Side-chain replacements in a minibinder designed against a DUF7344 domain-containing protein

The target was a DUF7344 domain-containing protein from Natranaeroarchaeum.

Target sequence: MTTNTPSDSATAPPEELFGAVASEPRQVALRAIAATEDRPIELEHLAERVAGELHVGGATMTEAERVRIALHHNHLPKLEESGLIRYDEDGKTVDVAGNGLDRRVLELIEPTGMAD

Starting binder sequence: SEKKVEKELIKIMRDFAEGKTSIQQAADRIIEAGEIYKKMSKSEKLKKIIYEAEKIVFQGMDPEDDEKAEQEAREKAKEYLKKVENQ

All structures and outcomes described here are computed predictions, and none has been checked by experiment.

The first trial made the replacement Y51H in helix 3 of the starting binder, which served as the initial reference. Y51 had formed a hydrogen bond with target H72 and lain against both H72 and H73. The modelled interface deteriorated. H51 touched only H73, and binder M61 lost its backbone hydrogen bond to target N74, although binder E64 gained a salt bridge with target R26. The shorter ring probably could not reach both histidines.

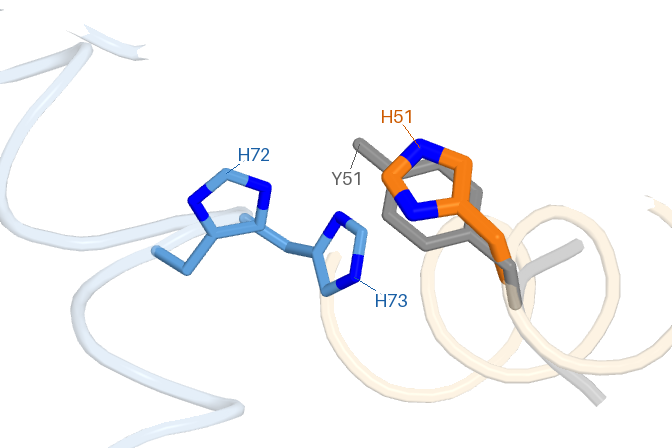
Y51H beside target H72 and H73, with the old side chain in gray, the new one in orange and target residues in blue. In every panel, a dashed line is a polar contact in that particular model; the description keeps to bonds found in a majority of the models.

Trial 2 tested I31V in helix 2, where the isoleucine rested on target R66 and I69. This replacement was predicted to be advantageous, and the variant became the reference. V31 lay against target E65 and R66 instead, while binder K38 came near the like-charged target R68. These contacts do not clearly explain the gain, though a side chain one carbon smaller may have let the helices settle together more easily.

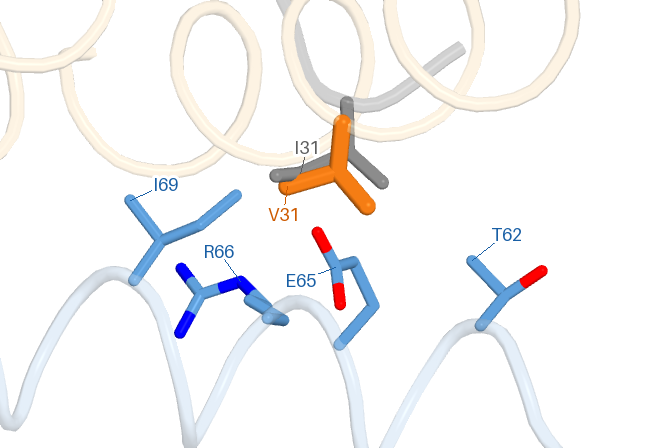
I31V with target T62, E65, R66 and I69.

The same position was changed in trial 3, where V31Y put an aromatic ring in place of the valine touching target E65 and R66. Predicted affinity was much lower. Y31 contacted target T62, E65, R66 and I69 and formed a hydrogen bond with the T62 backbone, so a more extensive set of contacts did not make a better design. Together with the previous trial, this suggested limited room at position 31.

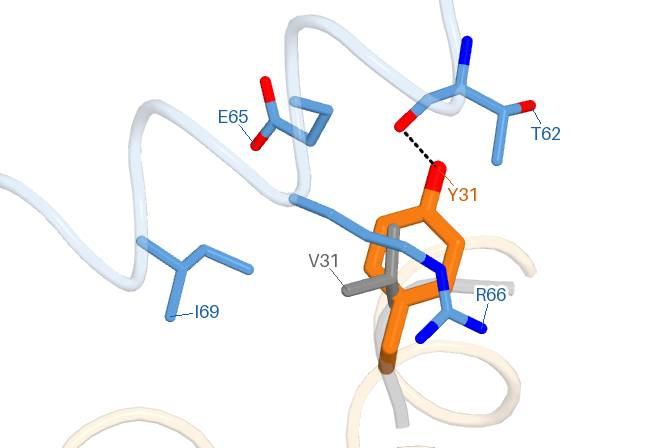
V31Y with target T62, E65, R66 and I69.

In trial 4, K55Q removed the charge from a helix 3 residue that leaned on target H73. The variant underperformed the reference by a wide margin in silico. Q55 still touched H73 and binder E64 gained a salt bridge with target R26, but binder Y51 lost its hydrogen bond to target H72. The length or charge of lysine may have helped to keep the neighboring tyrosine in register with the histidines.

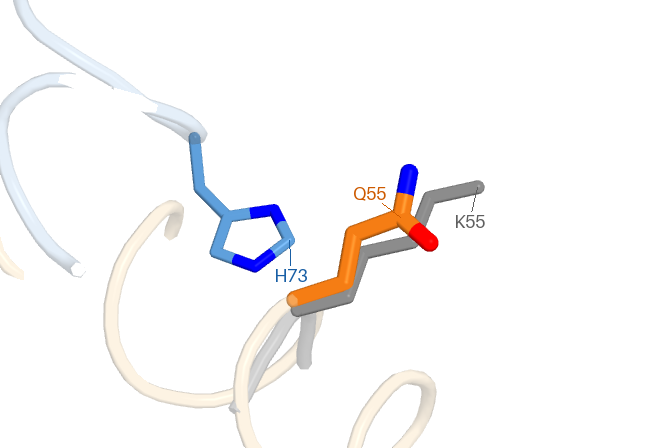
K55Q next to target H73.

Trial 5 introduced K55Y, exchanging that same lysine against target H73 for an aromatic residue. The replacement was predicted to be severely damaging. The binder could not be placed reliably on the target, so no new contacts could be assigned. Tyrosine can stack on histidine, but here it was apparently a poor substitute for a flexible, positively charged chain.

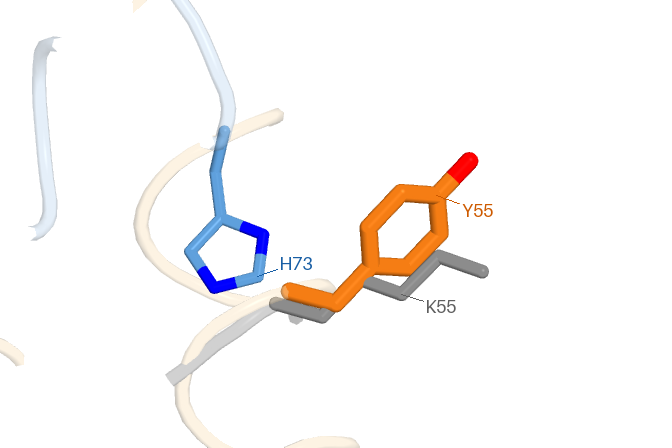
K55Y next to target H73.

A27Y, in trial 6, enlarged a helix 2 alanine that only grazed target R66. The modelled interface deteriorated sharply, and no dependable binding arrangement emerged. A plausible reason is that the ring crowded R66, which formed a salt bridge with the adjacent binder residue D28 in the starting complex.

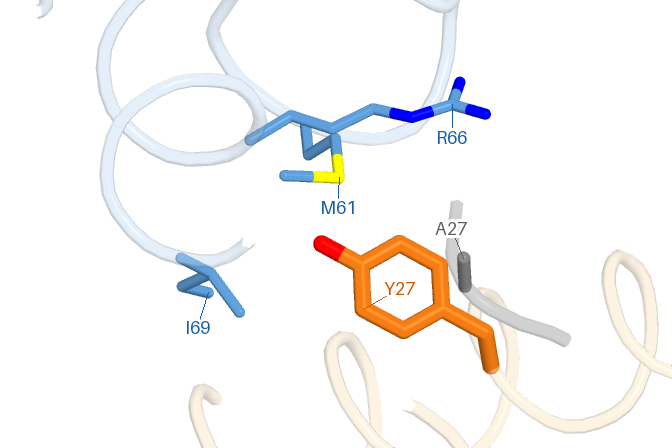
A27Y with target M61, R66 and I69.

Trial 7 combined A27R+E54L+K55I. In the reference, A27 made marginal contact with target R66, while E54 and K55 in helix 3 lay on target I69 and H73, respectively. The combination was expected to hurt binding greatly, and the position of the binder became uncertain. An arginine near R66 could be repelled, and the helix 3 replacements exchanged charged side chains for hydrophobic ones, but their effects could not be separated.

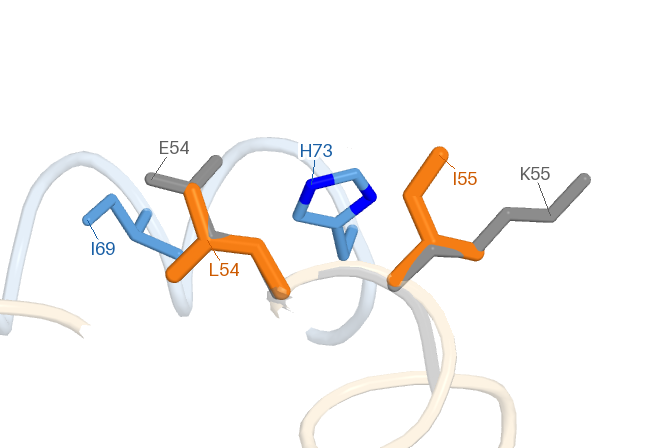
E54L and K55I near target I69 and H73, with the variant laid onto the earlier design's pose.

Trial 8 reversed a charge with E54K, at the glutamate that rested against target I69. Predicted affinity fell far below that of the reference. K54 kept the contact with I69 but brought its positive charge close to target R68. Repulsion from that arginine was a likely contributor.

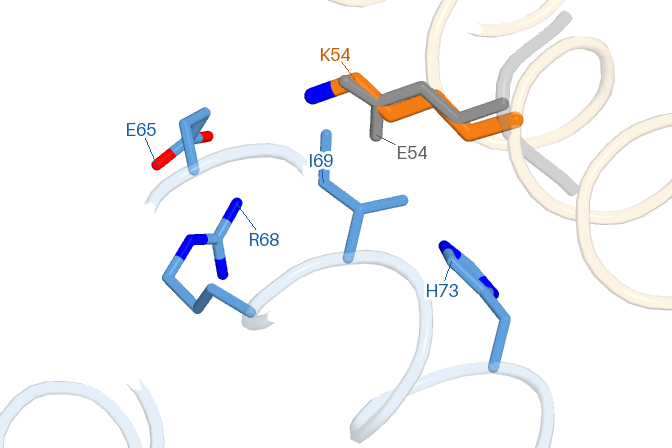
E54K with target E65, R68, I69 and H73.

Trial 9 applied K55F+M61F+E64Q. K55 had touched target H73; in the loop after helix 3, M61 had made a backbone hydrogen bond to target N74 and E64 had brushed target G19 and R26. This variant underperformed heavily in silico and had no well-defined placement on the target. The result resembled that of K55Y, so an aromatic ring at position 55 may have been enough, although the loop replacements could also have contributed.

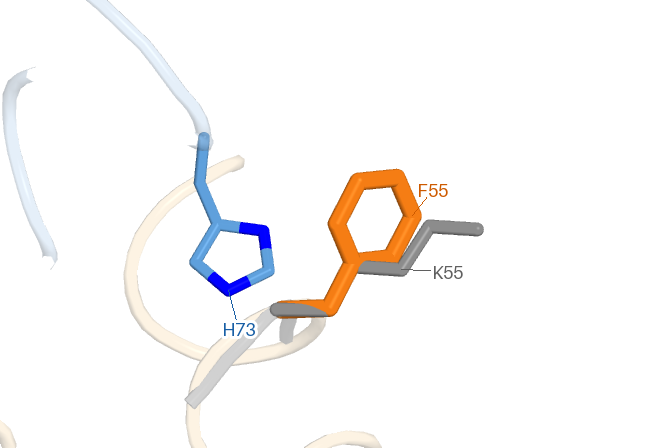
K55F beside target H73, with the variant laid onto the earlier design's pose.

Trial 10 altered the loop with M61L+D62G+E64P. Besides the backbone bond from M61 to target N74 and the light contacts of E64 with target G19 and R26, this segment supplied D62, which lay against target K78 and formed a salt bridge with it. The modelled interface improved, and all three replacements were carried into the new reference. L61 preserved the bond to N74, as expected of an interaction made by the main chain. G62 and P64 had no persistent target contacts, and binder V31 no longer touched target E65.

The contacts did not account for the improvement. Glycine permits unusual backbone angles and proline restricts them, so the loop may have adopted a more suitable shape, but no single replacement could be credited.

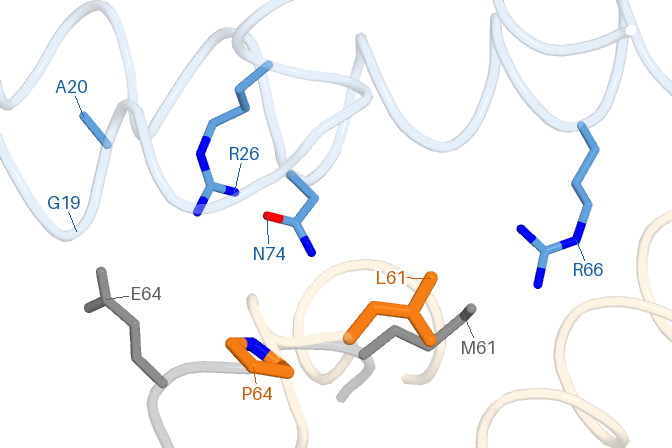
M61L and E64P with target G19, A20, R26, R66 and N74.

Y51K was examined in trial 11, replacing the tyrosine that was hydrogen-bonded to target H72 and lay across H72 and H73. It was predicted to be highly damaging, leaving no trustworthy model of the complex. As with Y51H, the likely cause was loss of the long, hydroxyl-tipped aromatic side chain that spanned the histidine pair.

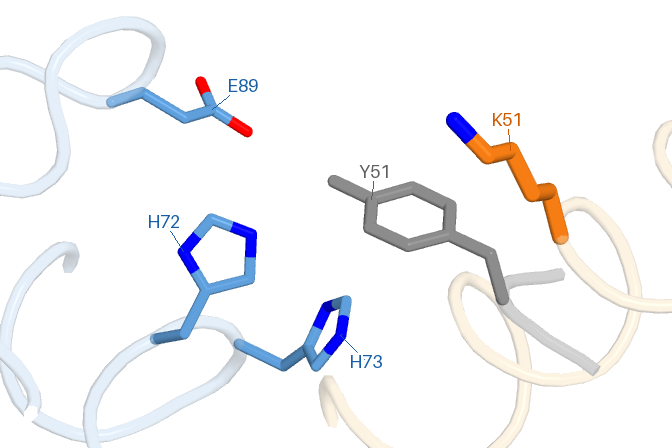
Y51K with target H72, H73 and E89.

In trial 12, E54D shortened the binder side chain lying on target I69 while keeping its charge. Predicted affinity dropped steeply, and the binder's location was unresolved. Negative charge alone was therefore insufficient. Aspartate offers less carbon chain to place against isoleucine and is less favorable in a helix; considered with E54K, this suggested that both reach and charge mattered.

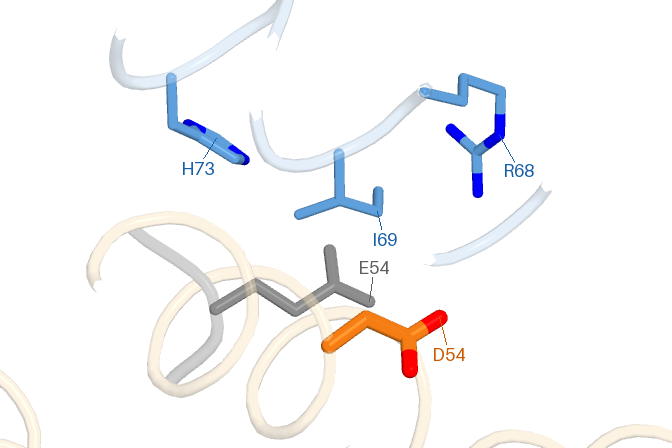
E54D with target R68, I69 and H73.

Trial 13 made Q59R in helix 3, at a glutamine in contact with target H73. The replacement was predicted to be tolerated, with essentially no change, and the reference was retained. R59 also touched H73, while binder Q24 lost a hydrogen bond to target R66. Either long polar side chain seemed able to provide the histidine contact.

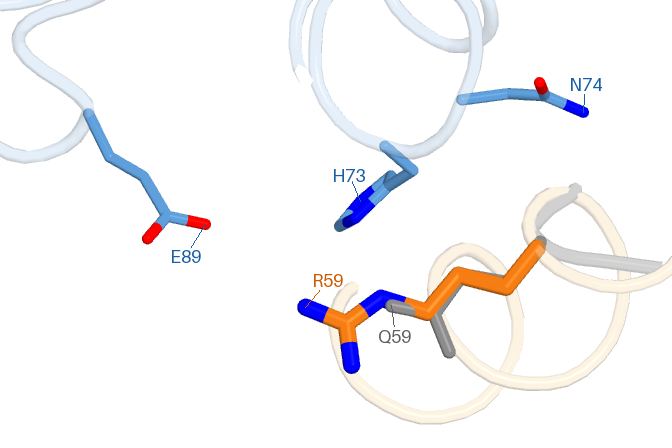
Q59R with target H73, N74 and E89.

Trial 14 tested F58L. This helix 3 phenylalanine sat against target R66, I69 and A70, and its backbone formed a hydrogen bond with target N74. The modelled interface deteriorated drastically, to the point that no binding geometry could be trusted. Leucine is also hydrophobic, but it probably could not cover the patch as the larger, flat ring did.

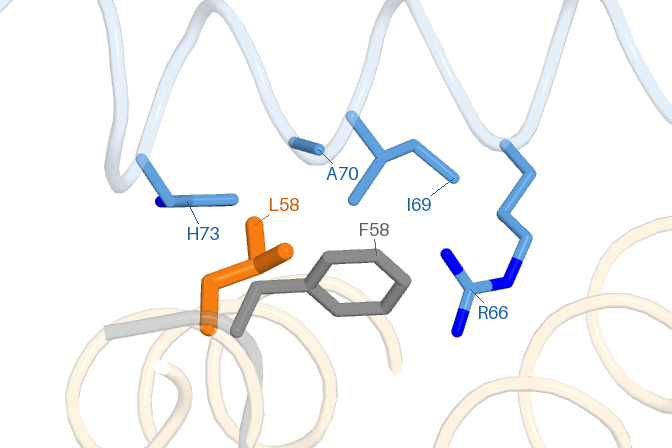
F58L with target R66, I69, A70 and H73, with the variant laid onto the earlier design's pose.

K55V+F58L+P63K followed in trial 15. It replaced the lysine on target H73, the phenylalanine engaging target R66, I69, A70 and N74, and a loop proline that rested on target S23. The set was expected to hurt binding severely and gave no reliable docked structure. F58L had done the same on its own, so little could be learned about K55V or P63K.

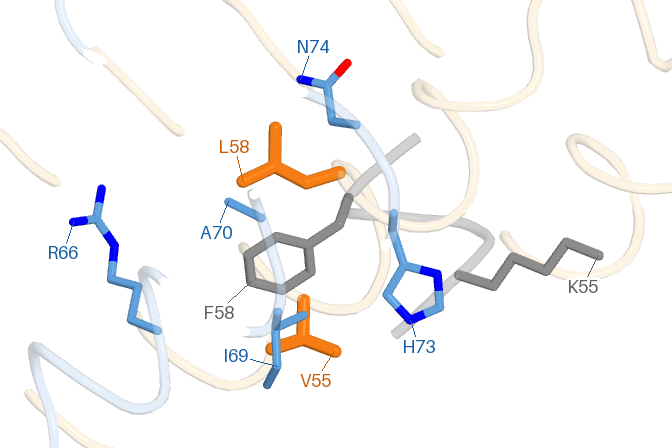
K55V and F58L with target R66, I69, A70, H73 and N74.

Trial 16 comprised K7E+A27Q+E35K. K7, in helix 1, had no lasting contact with the target; in helix 2, A27 grazed target R66 and E35 sat near the like-charged target E65. The variant strongly underperformed in silico. E7 remained out of contact, Q27 formed a hydrogen bond with R66, and K35 lightly touched target T62. Binder V31 gained contacts with target T62 and E65, and binder K38 formed a salt bridge with target E44.

However, binder Q24 lost its hydrogen bond to target R66, and binder Y51 lost both its hydrogen bond and its packing with target H72. The binder may have shifted toward its helix 2 contacts at the expense of the histidine site, though the responsible replacement was not isolated.

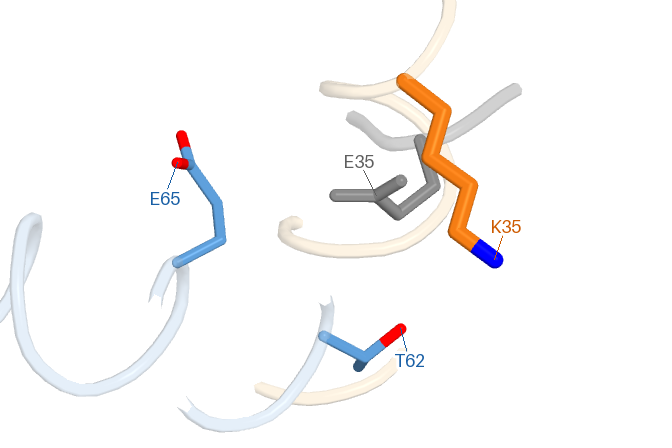
E35K with target T62 and E65.

Trial 17 introduced Q24R+K55M+F58M. Q24, in helix 2, had been hydrogen-bonded to target R66, K55 had lain on target H73, and F58 had contacted target R66, I69, A70 and N74. Predicted affinity was far lower, and the complex could not be modelled with confidence. Repulsion between R24 and R66, loss of the lysine charge and loss of the aromatic ring were all possible causes.

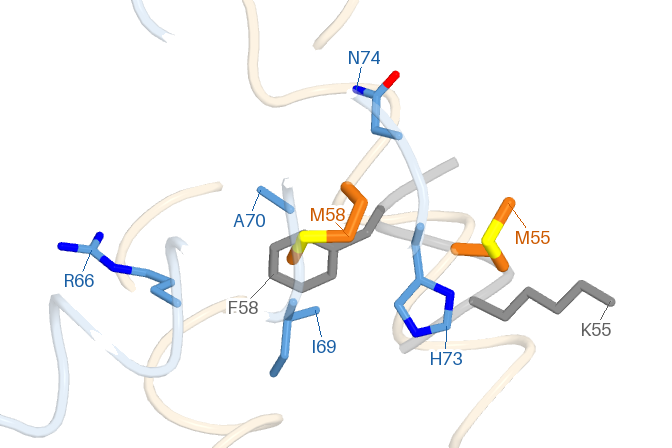
K55M and F58M with target R66, I69, A70, H73 and N74.

The best design overall was the reference from trial 10, carrying I31V+M61L+D62G+E64P. It greatly outperformed the starting binder in silico, and its interface was predicted with confidence.

Final binder sequence: SEKKVEKELIKIMRDFAEGKTSIQQAADRIVEAGEIYKKMSKSEKLKKIIYEAEKIVFQGLGPPDDEKAEQEAREKAKEYLKKVENQ

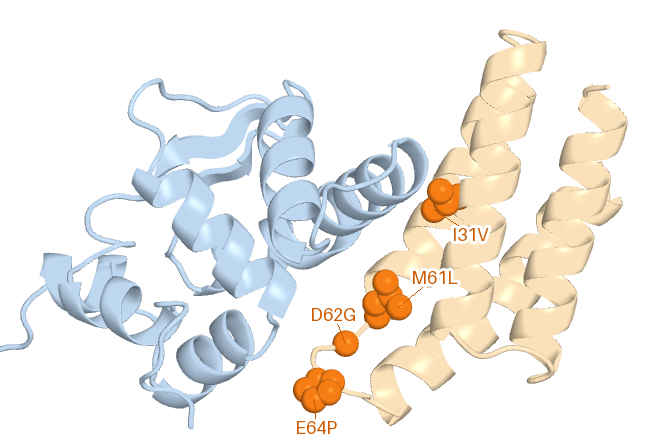
The whole final complex, with the target in pale blue, the binder in pale orange and side chains that differ from the start as orange spheres.

Overall, the predictions favored a binder whose helix 3 followed the target surface from R66 to N74. This meant an aromatic F58 over target R66, I69 and A70, a Y51 that reached both target H72 and H73, a full-length acidic E54 against target I69, and K55 on target H73. Position 59 accepted either glutamine or arginine. On helix 2, small side chains were preferred at positions 27 and 31. The best model also paired binder Q24 and D28 with target R66 and binder K38 with target E65, although those interactions were not tested individually. In the loop, the favored combination was L61, G62 and P64, which kept the backbone bond to target N74 and binder P63 on target S23 while dispensing with the salt bridge to target K78.

The predictions argued against large rings at binder positions 27, 31 and 55, positive charge or a shorter side chain at 54, and giving up the native tyrosine at 51 or phenylalanine at 58. They also disfavored variants that gained contacts elsewhere while losing the hydrogen bond between binder Y51 and target H72.